The target was an Imm33 domain-containing immunity protein from Actinomycetes.

Target sequence: MTQRPEYLEGAGGVIASRRILDGTARLAWAVRERSVNPQDNGWRFFSDADDDEYLNDASNLAVADFNTVARIEPAVIGIYSLPVGADLQLVRDGDRRRWVDNHTGAEVAL

Starting minibinder sequence: NANRSDFEFKVLLELLLQFIELYPESFSDEVVEEKVRTIAEMFRDDPNGEEHIREFYEEYRRRQ

This is the structural model for those sequences.
Amino acid sequence: MTQRPEYLEGAGGVIASRRILDGTARLAWAVRERSVNPQDNGWRFFSDADDDEYLNDASNLAVADFNTVARIEPAVIGIYSLPVGADLQLVRDGDRRRWVDNHTGAEVAL
Amino acid sequence: NANRSDFEFKVLLELLLQFIELYPESFSDEVVEEKVRTIAEMFRDDPNGEEHIREFYEEYRRRQ
């Protein structure tokens, strides 16, 4: 079934822009960094409205369970397994979601 | 790349508090002390480092 929502048990926690979590902007950018504690899976998610000033203010970021972000933007499920160093843009093309690798400019084959 | 991955000392401590709140069973006092020490070492030249650590532990203990 291609429409079944996915849920990744035990996927861990992420750091996300509060704009994603409160619904005021859309997830646009994902990086995977080295984990900083046992529950941190290394994913960092940023919105299409976030600039450098916004992201440098701790009050604008929050820890969330990976699956909380996945309910908001299911496209993150497809990139979960990518290694530390992943740096991706989410591109919306009509009703389709594509991930573009910021290092190469190419669409990620998932 | 600096913007996406280079969080300041105070930010890393605040995010640690949020991880502890979300996953309290994963953070014994010993684990918390280890993670604060690791973060503090990354920022050992920060002139406000001791104050940030003190503020972290005040909030951590308040939440116990």
């Amino acid at each position: 079934m291609t429409q079944r929502p996915e849920y990744l048990e035990g996927a861990g926690g992420v750091i996300a822009s509060r704009r994603i979590l409160d619904g005021t902007a859309r997830l646009a950018w994902a990086v995977r960094e080295r984990s900083v504690n046992p529950q941190d899976n290394g994913w960092r998610f940023f919105s299409d409205a976030d600039d450098d000033e916004y992201l440098n203010d701790a009050s604008n970021l929050a820890v969330a369970d990976f699956n909380t972000v996945a309910r908001i933007e299911p496209a993150v499920i497809g990139i979960y397994s990518l290694p530390v160093g992943a740096d991706l843009q989410l591109v919306r093309d009509g009703d389709r979601r594509r991930w573009v690798d910021n290092h190469t400019g190419a669409e990620v084959a998932l | 790349n600096a913007n996406r991955s280079d969080f300041e000392f105070k930010v890393l401590l605040e995010l640690l508090l949020q991880f502890i709140e979300l996953y309290p069973e994963s953070f014994s006092d010993e684990v918390v002390e280890e993670k604060v020490r690791t973060i503090a070492e990354m920022f050992r030249d920060d002139p406000n480092g001791e104050e940030h650590i003190r503020e972290f532990y005040e909030e951590y203990r308040r939440r116990q």

All structures and mutational effects described here were computed, and none was measured in an experiment.

## Variant 1: F27L

Binder F27, a loop residue lying against target N37 and Q39, was changed to leucine. Under F27L, the predicted affinity moved downward, and the starting design remained the best so far. Leucine still reached both residues and also touched target P38, so the list of contacts did not explain the loss. A flat aromatic ring may have covered this target loop better than a branched side chain.

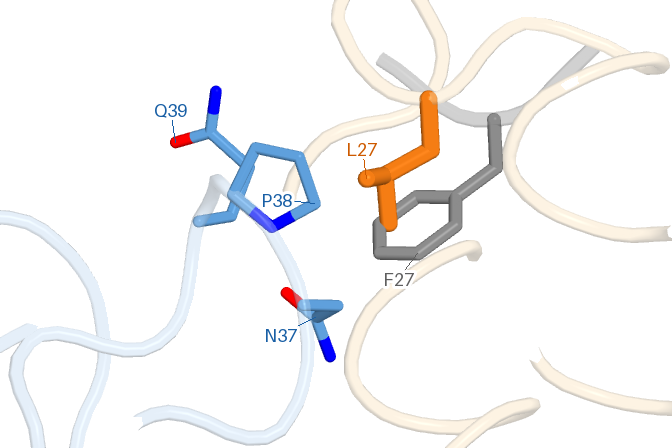
F27L is shown beside target N37, P38 and Q39, with the old side chain in gray, the new one in orange and target residues in blue. Dashes in these pictures mark polar contacts in a single prediction; some don't hold up in repeat predictions, and the text doesn't count them.

## Variant 2: V11I

V11I added a carbon to a side chain in the binder's first helix that rested on target A58. In the predictions it was likely neutral, and valine was kept. Isoleucine met the same alanine and nothing more, which suggested that the extra bulk was tolerated but found no use.

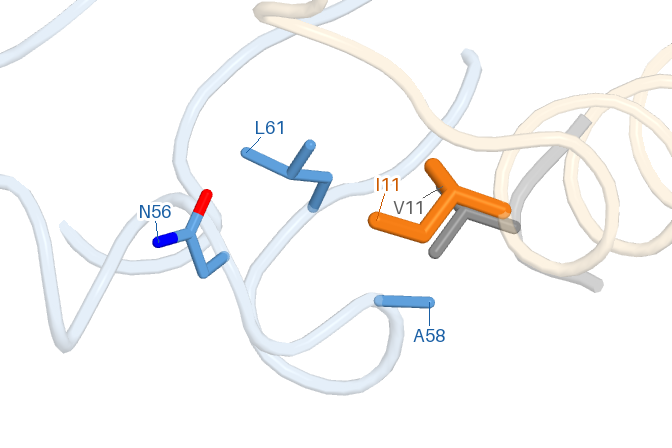
V11I is shown with target N56, A58 and L61.

## Variant 3: Q18I

Binder Q18, in the first helix, lay against target V63 and hydrogen-bonded to its backbone. It was replaced with isoleucine. Relative to the best design so far, Q18I was predicted to bind far worse and was dropped. The variant could not be placed reliably on the target. An isoleucine side chain cannot form hydrogen bonds, so a lost link to the target strand was a plausible cause.

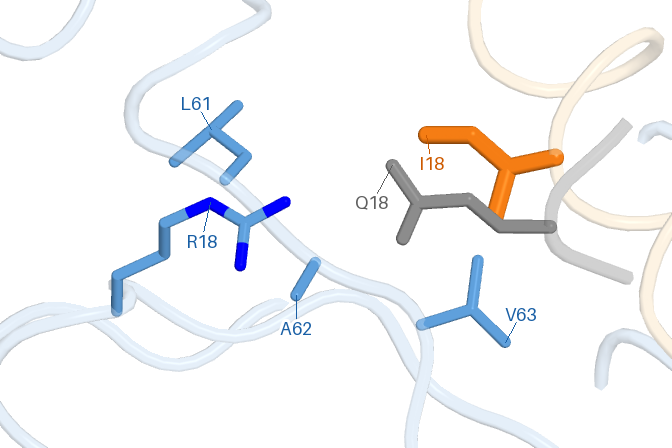
Q18I is shown near target R18, L61, A62 and V63.

## Variant 4: R4L

R4L removed a positive charge from the binder's N-terminal loop, where arginine touched target W29 and V31 and formed a salt bridge with target D87. The prediction was that binding hardly changed, and arginine stayed. Leucine made no lasting contact with the target. The arginine's interactions were apparently worth little, as is common for salt bridges exposed to water.

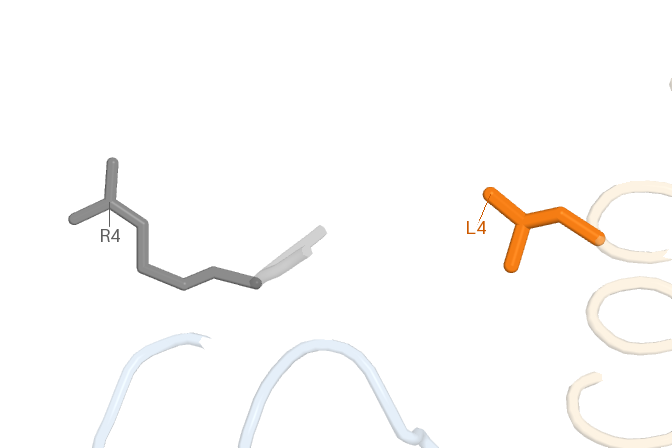
R4L is shown with the old binder laid onto the new pose, and no target residue close enough to be drawn.

## Variant 5: L22K

L22K put a charge in the binder's first helix, where leucine sat against target V63 and A64. Introduced into this binder, it was a large setback for predicted binding and was discarded. No dependable bound arrangement emerged. Pressing lysine against these nonpolar residues would probably have stripped water from its charged group without supplying a partner.

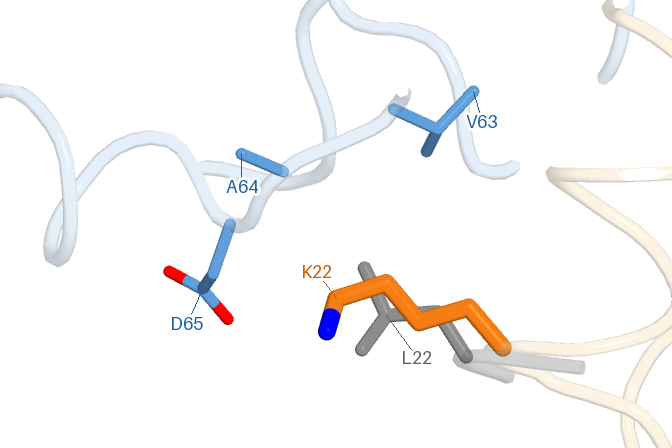
L22K is shown beside target V63, A64 and D65.

## Variant 6: S5A

S5A removed the hydroxyl from a binder loop residue that hydrogen-bonded to target E33 through both backbone and side chain. Under this mutation, the computed affinity did not move appreciably, and serine was retained. Alanine only grazed target E33 and F46, implying that the serine's bonds had offered little advantage over bonds to water.

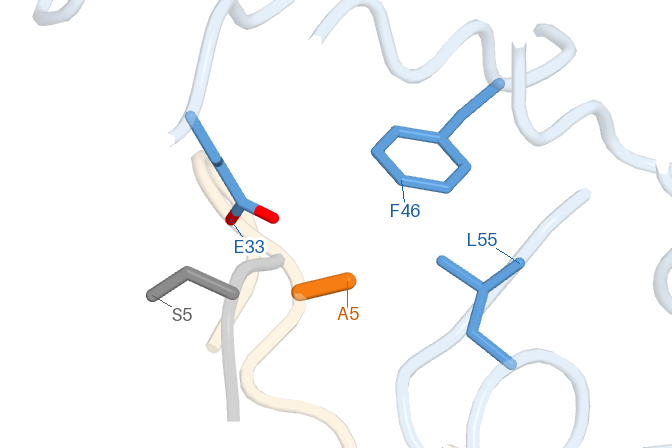
S5A is shown with target E33, F46 and L55.

## Variant 7: Q18Y

Q18Y substituted an aromatic ring for the binder glutamine that bonded to the backbone of target V63. By the predictions it was likely a severe setback, and it was not kept. The modelling left the binder's placement uncertain. Tyrosine can form hydrogen bonds, but its hydroxyl sits at the end of a rigid ring and probably could not take the amide's position.

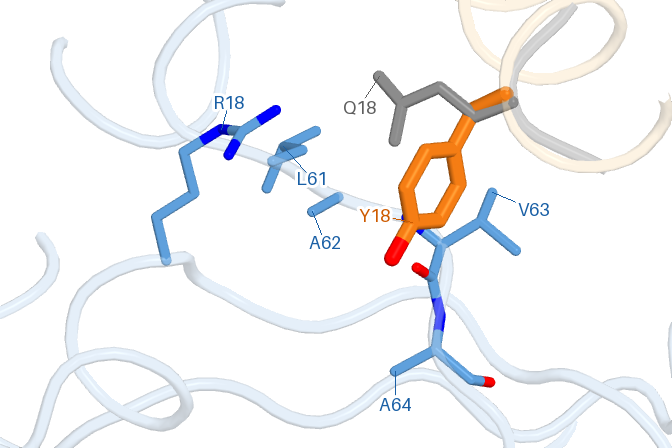
Q18Y is shown with the variant laid onto the earlier design's pose, near target R18 and L61 through A64.

## Variant 8: N3D

Binder N3, in the N-terminal loop, had no consistent target contact and was changed to aspartate. Relative to the best design so far, N3D was expected to bind about equally well and was not adopted. The new carboxylate lay near the similarly charged target D52. Solvent screening or movement of the loop may have softened any repulsion.

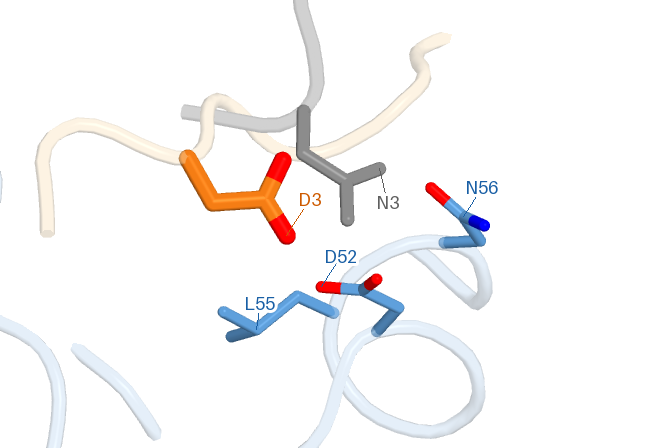
N3D is shown near target D52, L55 and N56.

## Variant 9: S26E

S26E placed a longer, acidic side chain in a binder loop where serine touched and hydrogen-bonded to target Q39. The prediction was reduced binding, so serine stayed. Glutamate remained against Q39 without the hydrogen bond, while binder K35 gained a contact with target P38. The short hydroxyl was probably better placed to meet the target's amide.

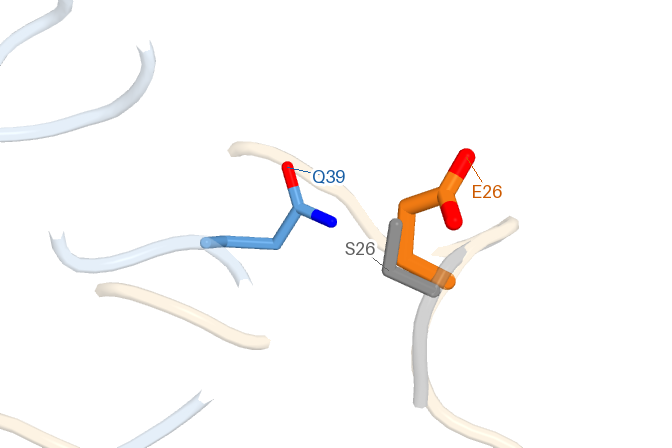
S26E is shown beside target Q39.

## Variant 10: Y23H

Binder Y23, a loop residue, lay against target G13 and Q39 and hydrogen-bonded to target D65 and the backbones of G12 and G13. It was replaced with histidine. Introduced here, Y23H was a major setback for modelled binding and was rejected. No trustworthy complex was obtained. The shorter histidine presumably could not span the partners that tyrosine had reached.

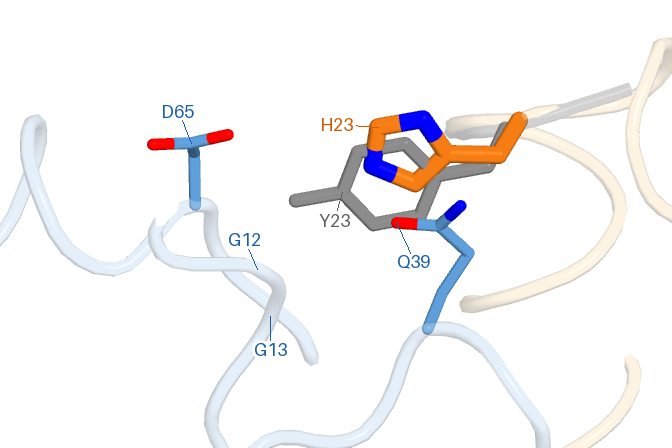
Y23H is shown with the variant laid onto the earlier design's pose, beside target G12, G13, Q39 and D65.

## Variant 11: Q18M

Q18M exchanged the binder glutamine bonded to target V63 for a flexible, nonpolar residue of similar size. Under Q18M, the predicted affinity fell steeply, and glutamine was again retained. The bound position could not be established. Since methionine should have fitted a similar space, this result, together with Q18I and Q18Y, pointed to a need for the amide's well-aimed hydrogen bond.

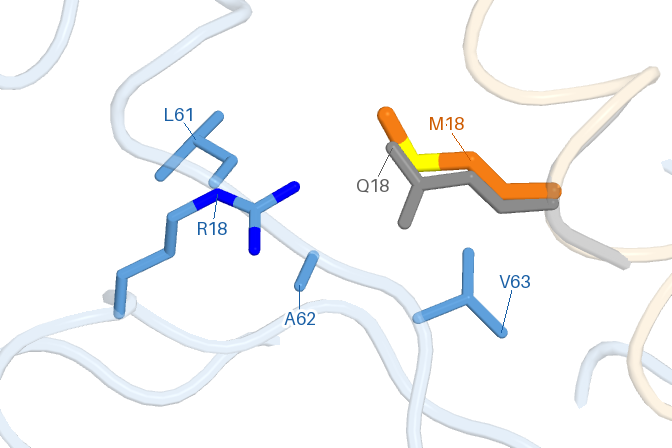
Q18M is shown with target R18, L61, A62 and V63.

## Variant 12: D6I

D6I made a hydrophobic residue of an aspartate in the binder's N-terminal loop that had no stable target contact. The calculations made it likely a large improvement, and this variant became the best design so far.

Binder I6 settled against target F46 and formed a backbone hydrogen bond to target E33. Binder F7 gained contacts with target R44 and F46, and binder E8 with target N56, although binder Y23 lost its bond to the backbone of target G12. Unlike a carboxylate, isoleucine can cover an aromatic surface at little cost in hydration, and in doing so it probably drew the neighbouring binder residues onto the target.

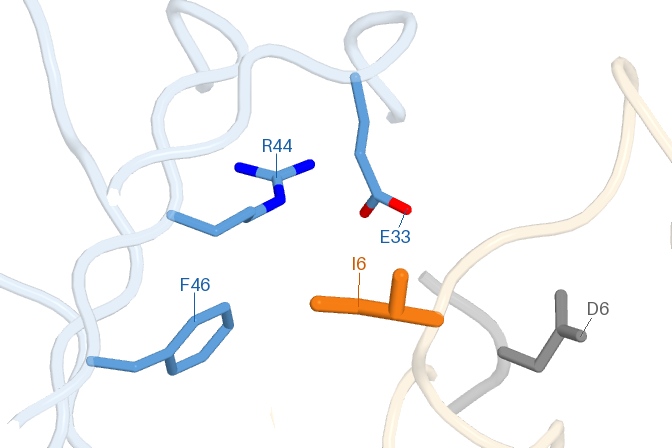
D6I is shown beside target E33, R44 and F46.

## Variant 13: I39L

With D6I carried forward, I39L shifted the branch point of a side chain in the binder's second helix that touched target V36. Relative to the best design so far, it was predicted to bind better and was adopted. Leucine touched the same valine, and binder E8 lost its contact with target N56. These contacts did not account for the gain, though a closer match in shape was possible.

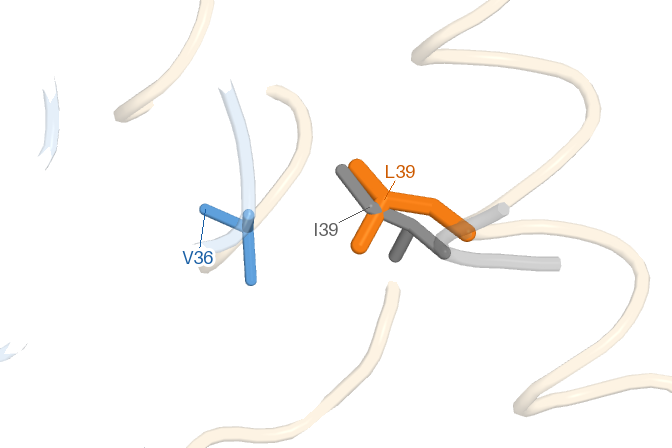
I39L is shown next to target V36.

## Variant 14: E14T

In the design carrying D6I and I39L, E14T shortened and neutralised a residue of the binder's first helix that rested on target A58. The prediction was essentially unchanged binding, so glutamate remained. Threonine preserved the A58 contact. Binder L15 gained a contact with target A62, while binder Q18 lost a hydrogen bond to the backbone of target L61. The charge at binder position 14 therefore seemed dispensable.

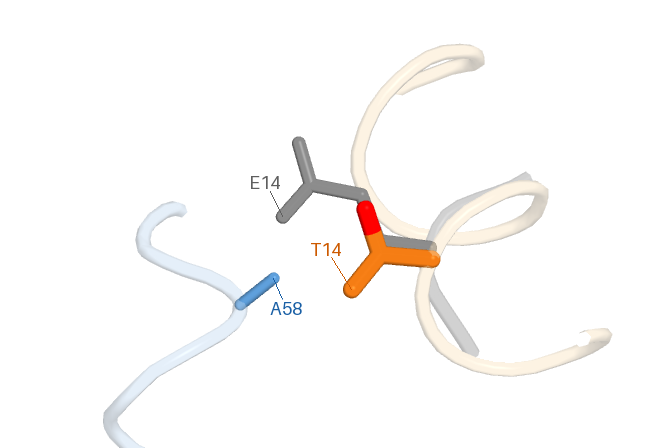
E14T is shown next to target A58.

## Variant 15: L16D

Binder L16, in the first helix, leaned on target N37 and was changed to aspartate. Introduced into this binder, L16D was a setback for computed binding and was not kept. Aspartate only brushed target V36 and N37. Binder L15 also lost contact with target V63, and binder K35 with target P38. A short, charged residue probably filled the space poorly and loosened the surrounding packing.

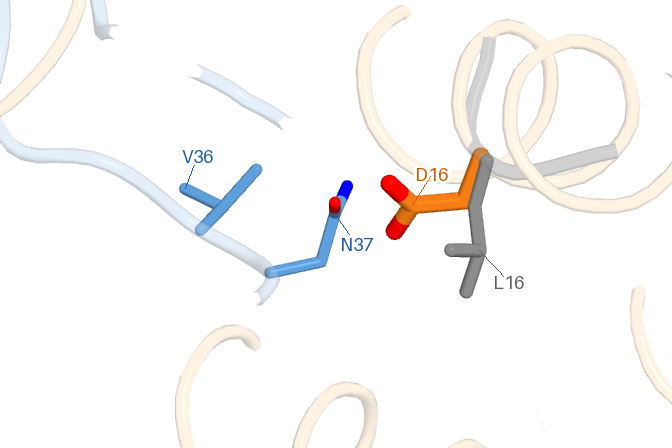
L16D is shown with target V36 and N37.

## Variant 16: F19K

F19K replaced a ring in the binder's first helix that nestled among target G13, I15, N37, Q39, D40 and V63. Under this mutation, the modelled affinity dropped sharply, and phenylalanine stayed. The prediction gave no reliable binding geometry. Even with the acidic target D40 nearby, a slender, charged lysine was unlikely to replace the ring's broad packing against target I15 and V63.

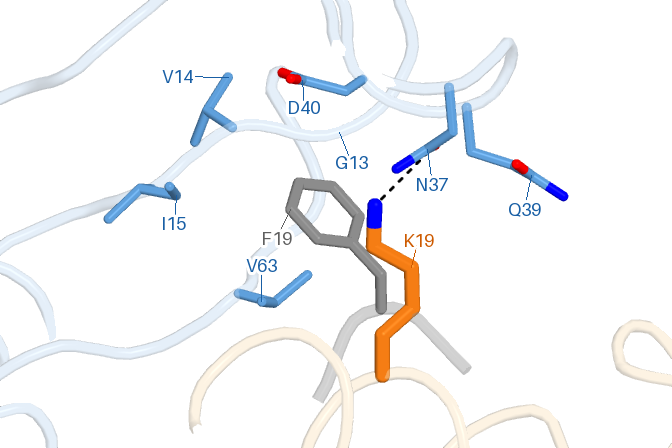
F19K is shown among target G13, V14, I15, N37, Q39, D40 and V63.

## Variant 17: K35S

K35S trimmed a lysine in the binder's second helix that lay against target N37 and P38. In the predictions it was likely an improvement, and it was carried forward. Serine made only glancing contact with target V36, N37 and P38. Binder E8 regained its contact with target N56 and formed a backbone hydrogen bond to it, while binder Q18 lost a bond to the backbone of target L61. Removing the long, charged side chain may have let the binder seat more comfortably, though the contacts did not settle the cause.

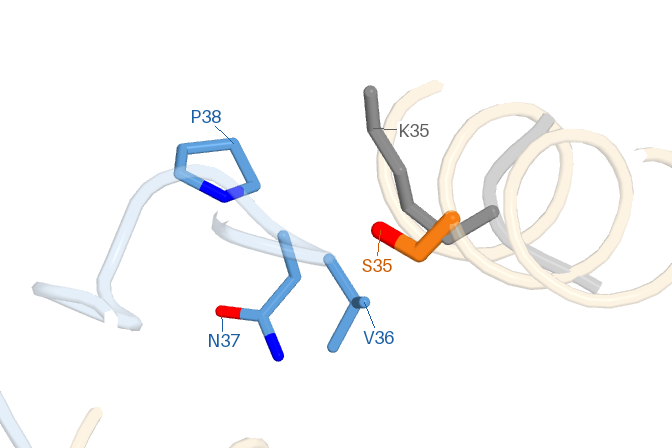
K35S is shown beside target V36, N37 and P38.

## The final design

The best design overall carried D6I, I39L and K35S. It was predicted to bind far better than the starting design, and its interface was modelled with confidence.

Final sequence: NANRSIFEFKVLLELLLQFIELYPESFSDEVVEESVRTLAEMFRDDPNGEEHIREFYEEYRRRQ

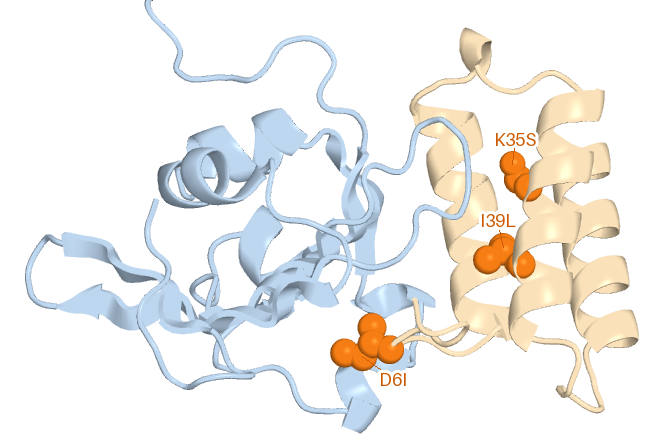
The final complex is shown with the target in pale blue, the binder in pale orange and the side chains from D6I, I39L and K35S as orange spheres.

The predictions favored an interface centred on binder positions 18, 19, 22 and 23. It called for glutamine at 18 to bond with the backbone of target V63, phenylalanine at 19 to cover target I15 and V63, and nonpolar leucine at 22 against target V63 and A64. Tyrosine at 23 supplied the reach to target D65 and the glycine backbones. Along the target loop from N37 to Q39, the preferred binder residues were leucine at 16, a small hydrogen-bonding serine at 26 and an aromatic ring at 27.

Around this centre, predicted binding benefited from a hydrophobic residue at binder position 6 against target F46, leucine over isoleucine at 39, and serine over lysine at 35. Binder positions 3, 4, 5, 11 and 14 were indifferent to the substitution tried at each. The predictions argued against placing a charge at binder positions 6, 16, 19, 22 or 26, exchanging the aromatic residues at 23 and 27 for smaller ones, or giving up the amide at 18.